Side-chain choices for a nanobody against NHP2-like protein 1

The nanobody covers a mostly helical surface of NHP2-like protein 1, where two helical stretches lie beside a short loop and a bit of strand. The patch is rich in glutamate and arginine, with polar and hydrophobic side chains among them. All structures and binding effects described here are computed, and none of these binders has been made or measured.

Target sequence: MYFRYNKLTIIISQVNPKAYPLADATLTKTILDLVQQASSYSQLRKGANEATKSLNRGIAEFIVMAADAEPLEIILHLPLLCEDKNVPYVFVRSKQALGRACGVSRPVIATSVTIKEGSQLKPQIQSVQMAIERLLSLQEERRRVIPS

Starting nanobody: QVQLQESGGGLVQAGGSLRLSCAASGRTSGLYAMGWYRQAPGKEREFVATIDRYGVTKYADSVKGRFTISRDNAKNTVYLQMNSLKPEDTAVYYCAAARRRRSSLRYLKPDIDYWGQGTQVTVSS

Modelled complex:
């Protein structure tokens, strides 16, 4: 008998609406590939606390969060801080996938791709920043019509 | 601490084109976005176009397909190419600059930090 109401099934089939904006599959692949490269170039900070520190220090290029963080509320200060710092931010669906992209064997719920002068990744970082900012602009229109 | 200088306004016949320029000077490194607003006689100032630091553009529905905003980062200058002009485009056009993007999570009003003096665009039939 299929158990269709278990907590894991519900989490897989639904994304918390506060995990906004959410990258689609194509953008997610691009982001996670860049996160993996940023790790190799020492341009990556892992974890919600490290993401917060990088934002406060003004060294964040963009922030990636996991929509399946449990509870999600432990990272929801990051979107607000990103807005204050003019830093693009985005959610991906899976903390497991984000962890693998970071090169660790544990889930990661937030990461920061950081500024590095002369980085060979700069063109790719700029492309992702533009894609995230377009997504944020589109999602901002939807939020105006959706009750908070 | 930021000064905005518009140019390129004038009189043009319907169907014609104009290119507006806005040069920013002063402490421009902290600007997030620049753009254009317009105000016709007896009406409230309205959004026309914006371009942010990442090159993402937005347009009012009334100008989409006719107006193009662009930027020259080396000159700290934004441009508004206005094609297929109509009499209803007649207005004073203001350059605007903001240091921060609008916060969508708090539904805050967009804060324009700096305004230019405006340039008149008149479209005759």
């Amino acid at each position: 008998m299929y158990f269709r109401y278990n907590k894991l099934t519900i989490i897989i089939s639904q994304v918390n609406p506060k995990a906004y904006p959410l990258a689609d599959a194509t953008l997610t692949k691009t982001i996670l590939d860049l996160v993996q490269q940023a790790s190799s170039y020492s341009q990556l900070r892992k974890g919600a606390n490290e993401a917060t520190k990088s934002l406060n220090r003004g060294i964040a290029e963009f922030i990636v969060m996991a929509a399946d963080a449990e509870p999600l509320e432990i990272i929801l200060h990051l979107p607000l801080l990103c807005e204050d710092k003019n830093v693009p931010y985005v959610f991906v669906r899976s903390k497991q996938a984000l962890g693998r992209a970071c090169g660790v064997s544990r889930p990661v719920i937030a990461t920061s791709v950081t500024i590095k002068e002369g980085s060979q990744l700069k063109p790719q970082i700029q492309s992702v920043q533009m894609a995230i900012e377009r997504l944020l602009s589109l999602q901002e229109e939807r939020r105006r019509v959706i009750p908070s | 601490q930021v000064q905005l200088q518009e140019s390129g306004g004038g009189l043009v016949q319907a169907g014609g084109s104009l290119r507006l320029s806005c040069a920013a000077s002063g402490r421009t490194s902290g600007l997030y976005a620049m753009g254009w607003y317009r105000q016709a006689p007896g009406k409230e100032r309205e959004f026309v176009a914006t371009i942010d630091r990442y090159g993402v553009t937005k347009y009012a529905d009334s100008v989409k397909g006719r107006f193009t905003i662009s930027r020259d980062n080396a000159k700290n200058t934004v441009y508004l190419q206005m094609n297929s002009l109509k009499p209803e485009d007649t207005a004073v056009y203001y350059c605007a600059a903001a240091r921060r993007r609008r916060s969508s999570l708090r539904y805050l009003k967009p804060d324009i930090d700096y305004w230019g003096q405006g340039t008149q665009v008149t479209v005759s039939s």

Each candidate is built from and compared with the working design, the best so far. Substitutions are always in the nanobody, and target residues are labelled as such.

The first candidate, Arg53→Lys + Lys58→Asp + Arg100→Lys, has higher predicted affinity and becomes the working design. In CDR2, position 53 only grazes target Asn86 with either side chain, while position 58 gives up contact with target Ser137 and puts a negative charge near target Glu141. In CDR3, position 100 trades a salt bridge with target Asp84 for a hydrogen bond to its backbone. These contacts do not readily explain the gain, and no single substitution can take the credit.

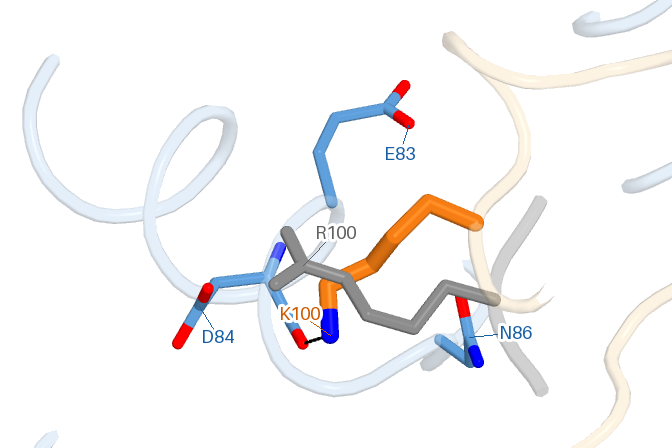
Arg100→Lys near target Glu83, Asp84 and Asn86, with the old side chain gray, the new one orange and target residues blue. The close-ups each come from a single predicted structure, whose polar contacts are dashed; the text goes by what most predictions agree on, which may be fewer bonds.

With Lys53→Arg + Val56→Asn + Lys100→Arg, predicted affinity is lower. Arg53 stays marginal, and Arg100 restores the salt bridge to target Asp84. In CDR2, Val56 rests against target Met130, Glu133 and Arg134; asparagine adds a hydrogen bond to the methionine's backbone but loses the glutamate contact. Valine may fit better, although the other substitutions could contribute.

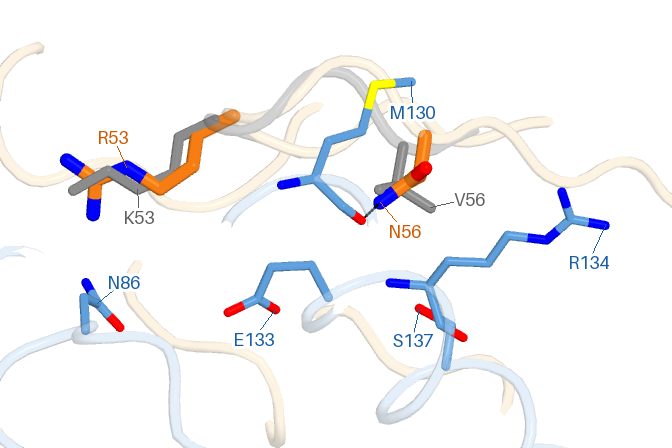
Val56→Asn and Lys53→Arg with target Asn86, Met130, Glu133 and Arg134.

Tyr54→Thr makes predicted affinity far lower. This CDR2 tyrosine hydrogen-bonds to the backbone of target Asn86 and lies against target Pro88, Gln129 and Glu133, spanning loop and helix. Threonine is probably too short to do the same, and the candidate cannot be placed reliably on the target.

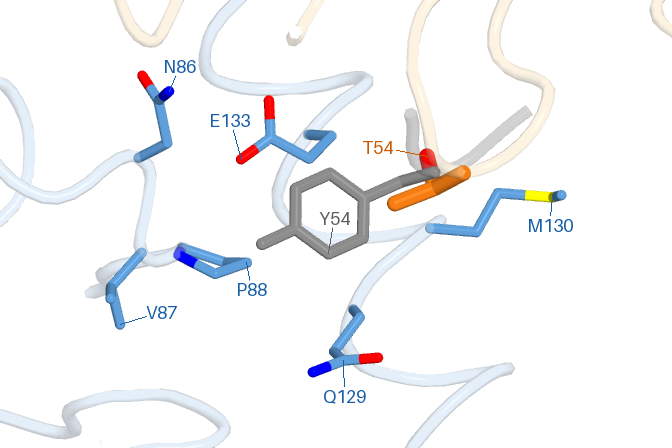
Tyr54→Thr laid onto the earlier pose, beside target Asn86, Pro88, Gln129 and Glu133.

For Arg106→Ser, predicted affinity is much lower, with no dependable binding geometry. This CDR3 arginine touches target Leu80 in the starting complex but has no consistent partner in the working design, so its contacts do not explain the loss. It may influence loop shape or overall charge.

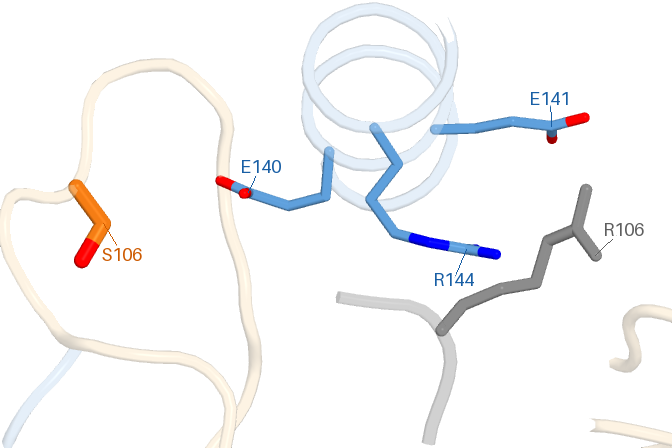
Arg106→Ser laid onto the earlier pose, with target Glu140, Glu141 and Arg144.

Tyr54→Ile gives far lower predicted affinity, and the model finds no convincing complex. Isoleucine is hydrophobic, but it has neither a flat ring to lay against target Pro88 nor a hydroxyl for the backbone of target Asn86. Hydrophobicity alone appears insufficient here.

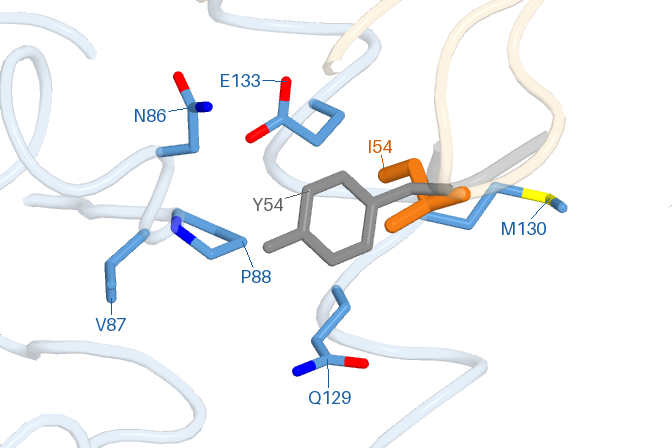
Tyr54→Ile laid onto the earlier pose, near target Asn86, Pro88 and Glu133.

Predicted affinity is far lower for Tyr54→Lys + Lys100→His + Arg101→Asn, whose placement is uncertain. Besides the tyrosine, this candidate replaces the lysine that bonds to the backbone of target Asp84. It also removes Arg101 of CDR3, which forms salt bridges with target Glu83 and Glu133 and leans on target Leu136. The cost cannot be divided among these changes.

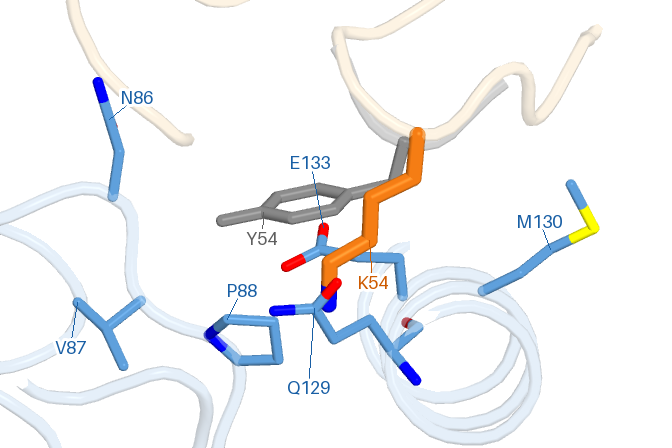
Tyr54→Lys laid onto the earlier pose, with target Asn86, Pro88 and Glu133.

Asp52→Asn yields higher predicted affinity. Asp52, in CDR2, holds a negative charge close to target Glu133, whereas asparagine is neutral, nearly the same size, and donates a hydrogen bond to that glutamate. Turning repulsion into attraction without adding bulk is the likely benefit. Asn52 joins Lys53, Asp58 and Lys100 in the working design.

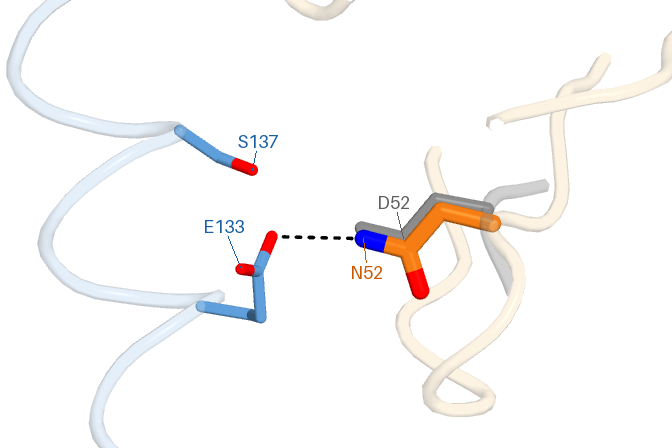
Asp52→Asn beside target Glu133 and Ser137.

Tyr107→Phe leaves predicted affinity about the same. Tyr107, in CDR3, bonds through its backbone to target Arg143; with phenylalanine, the nanobody shifts and the residue just brushes target Arg144. The hydroxyl seems dispensable, but with no clear gain the working design keeps tyrosine.

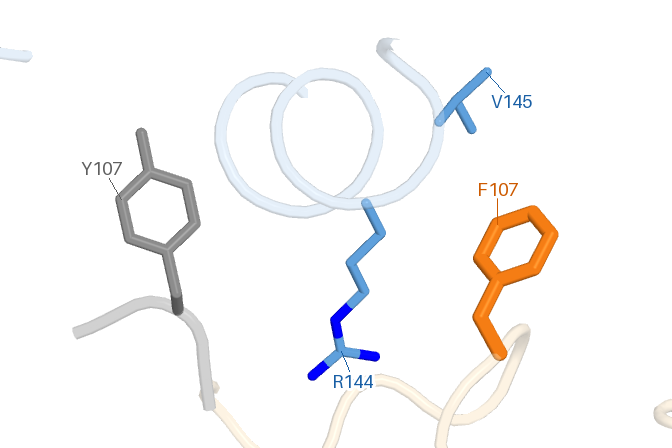
Tyr107→Phe near target Arg144 and Val145, with the old binder laid onto the new pose.

With Arg101→Tyr, predicted affinity is much lower, and no trustworthy binding mode emerges. Tyrosine could in principle cover target Leu136, but it offers no positive charge to target Glu83 and Glu133. Bulk is apparently a poor replacement for those salt bridges.

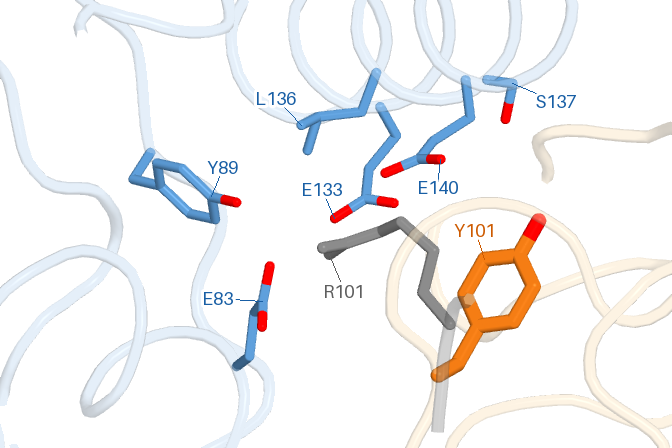
Arg101→Tyr among target Glu83, Tyr89, Glu133 and Leu136.

Arg101→Asp + Arg102→Asp + Tyr107→Trp has far lower predicted affinity. In the working design, Arg102 lies against target Glu140 and bonds to it through its own backbone, while Tyr107 bonds to target Arg143. The new contacts cannot be modelled reliably, but aspartates would plausibly be repelled by target Glu83, Glu133 and Glu140. The tryptophan's share is unknown.

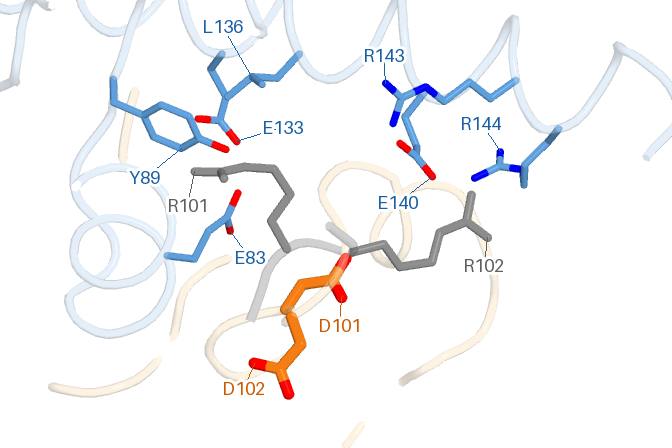
Arg101→Asp and Arg102→Asp with target Glu83, Glu133, Glu140 and Arg143.

For Tyr32→Asn + Tyr54→Phe + Tyr107→Arg, predicted affinity is much lower. Tyr32, in CDR1, touches target Asn86 and Glu133 and hydrogen-bonds to the latter; asparagine touches and bonds to target Asn86 only. Phe54 keeps the ring contacts but loses the bond to the target backbone, and Arg107 finds no lasting partner. The nanobody also moves, separating Val56 from target Met130 and breaking the bond between Lys100 and target Asp84. The hydroxyls at 32 and 54 may help hold it in register, though neither is tested alone.

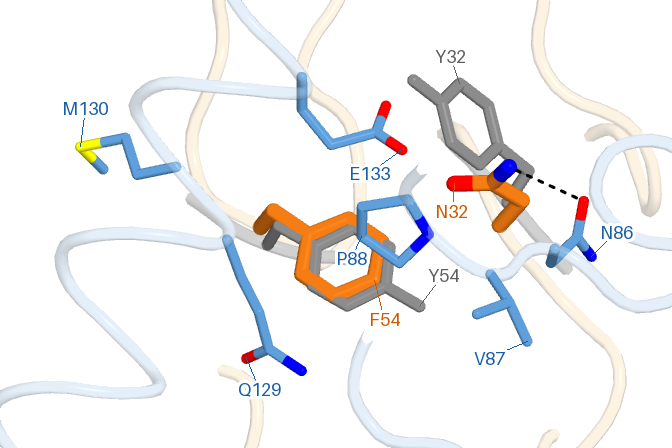
Tyr54→Phe and Tyr32→Asn with target Asn86, Pro88, Gln129 and Glu133.

Gly30→Arg + Tyr32→Phe + Arg99→Gly sends predicted affinity far lower. Position 30 in CDR1 loses its faint contact with target Asn86, while Gly99 in CDR3 preserves the backbone hydrogen bond to that residue. Phe32 still rests on target Asn86 and Glu133 but cannot bond to the glutamate. The complex shifts, and Arg101 leaves target Leu136. The missing hydroxyl is one possible cause; another is altered loop flexibility from removing one glycine and adding another.

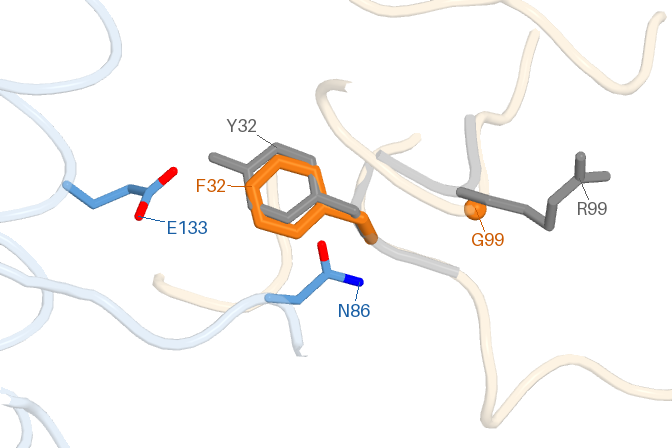
Tyr32→Phe and Arg99→Gly near target Asn86 and Glu133.

Predicted affinity is far lower with Asn52→Asp + Lys100→Arg + Leu105→Phe, and the bound arrangement is unresolved. Asp52 returns a negative charge in place of the hydrogen bond to target Glu133, which is probably unfavorable. Arg100 replaces the lysine bonded to target Asp84, and Phe105 enlarges a CDR3 residue that only skims target Tyr89. Either could add to the loss.

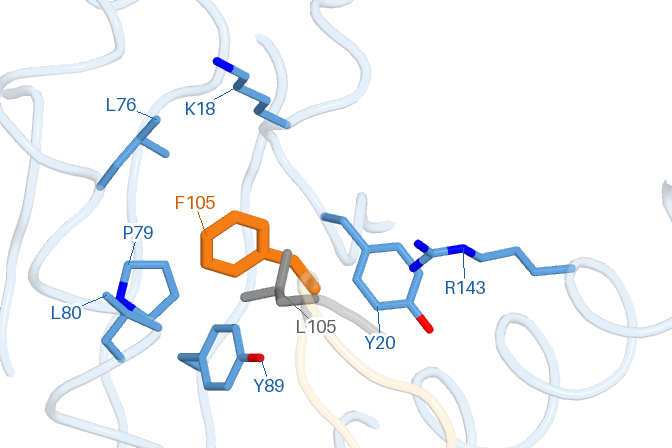
Leu105→Phe with target Tyr20, Pro79, Leu80 and Tyr89.

Val56→Ala results in much lower predicted affinity. Alanine still touches target Glu133 but no longer reaches target Met130 or Arg134, and new packing between Arg101 and target Glu83 does not compensate. The earlier Asn56 candidate keeps those lost contacts and suffers less, which suggests that filling this space matters.

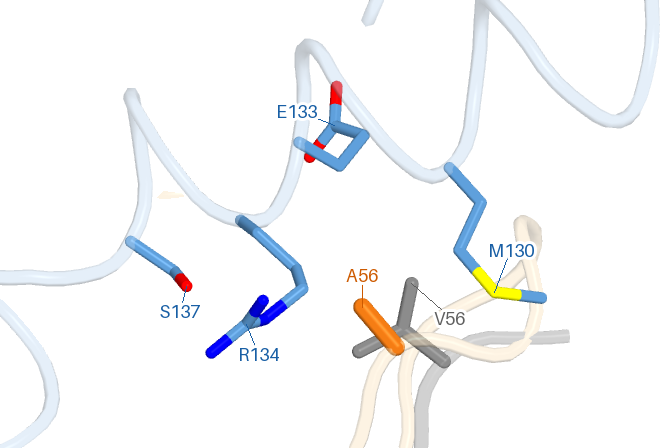
Val56→Ala against target Met130, Glu133 and Arg134.

With Arg101→Lys, predicted affinity is lower. In a shifted complex, lysine keeps the salt bridge to target Glu133, bonds to the backbone of target Val87, and uses its own backbone to bond to target Asn86. However, it merely touches target Glu83 and loses target Leu136. The penalty is smaller than with tyrosine, so charge seems to do part of the job, while arginine's longer, broader side chain better spans the glutamates.

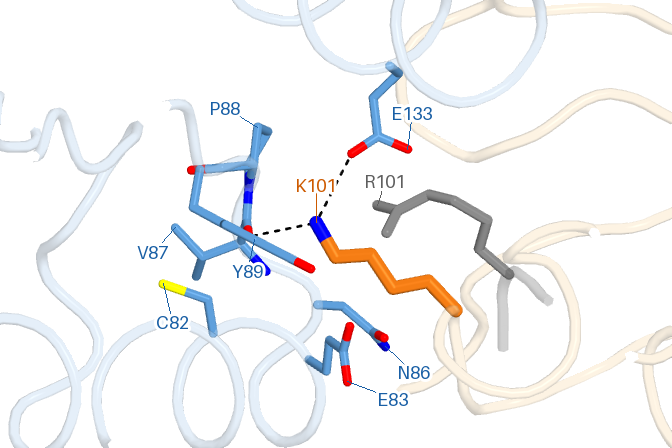
Arg101→Lys with target Glu83, Asn86, Val87 and Glu133.

Val56→Asn + Arg101→Tyr + Pro110→Glu has far lower predicted affinity and no credible modelled complex. It alters the valine against target Met130, the salt-bridging arginine, and a CDR3 proline that lightly touches target Arg144. Tyr101 causes a large loss by itself, so little can be inferred about the others.

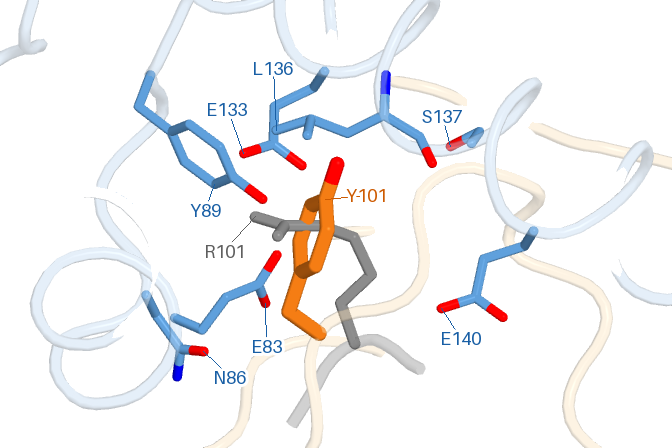
Arg101→Tyr laid onto the earlier pose, near target Glu83, Glu133 and Leu136.

After Arg102→Ser, predicted affinity is essentially unchanged, and the working design keeps arginine. The nanobody shifts, and the packing and backbone hydrogen bond with target Glu140 fade to a glancing contact. Unlike its neighbor at 101, this arginine appears replaceable.

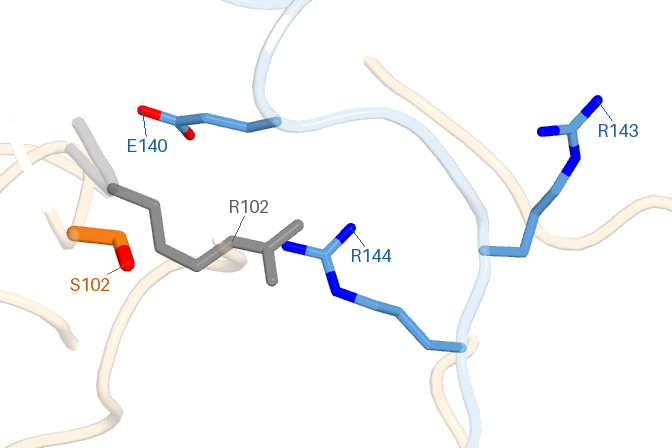
Arg102→Ser with target Glu140, Arg143 and Arg144.

The best design overall carries Asp52→Asn + Arg53→Lys + Lys58→Asp + Arg100→Lys. Its predicted affinity is far higher than that of the start, and its interface is modelled with moderate confidence.

Final nanobody: QVQLQESGGGLVQAGGSLRLSCAASGRTSGLYAMGWYRQAPGKEREFVATINKYGVTDYADSVKGRFTISRDNAKNTVYLQMNSLKPEDTAVYYCAAARKRRSSLRYLKPDIDYWGQGTQVTVSS

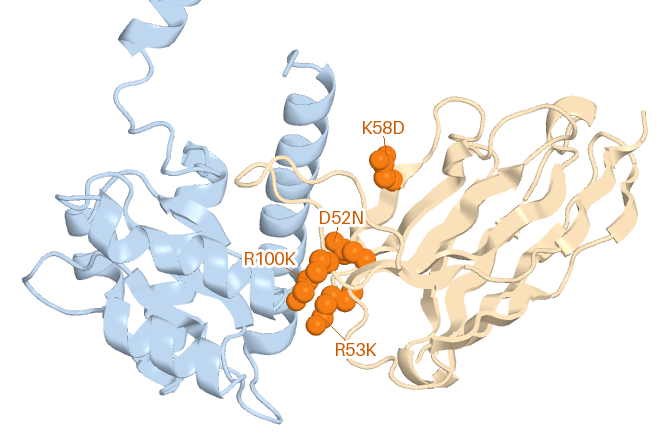
The final complex, with the target pale blue, the nanobody pale orange and side chains that differ from the start as orange spheres.

The predictions favor a binder organized around target Glu133 and the nearby stretch from target Glu83 to Pro88. Position 101 does best with arginine, bridging the glutamates. Position 54 favors tyrosine, with a ring for packing and a hydroxyl for the target backbone. Valine at 56 supplies enough bulk to reach target Met130 and Arg134, and position 52 prefers a neutral hydrogen-bond donor. Tyr32 also looks worth keeping, as does the set of Lys53, Asp58 and Lys100, though that evidence comes only from combined substitutions.

The predictions disfavor negative charge beside target Glu133, loss of the positive charge at 101, loss of the ring at 54 and a smaller side chain at 56. Serine at 102 and phenylalanine at 107 are tolerated. Serine at 106 is not, so Arg106 is best retained even though it shows no steady contact with the target.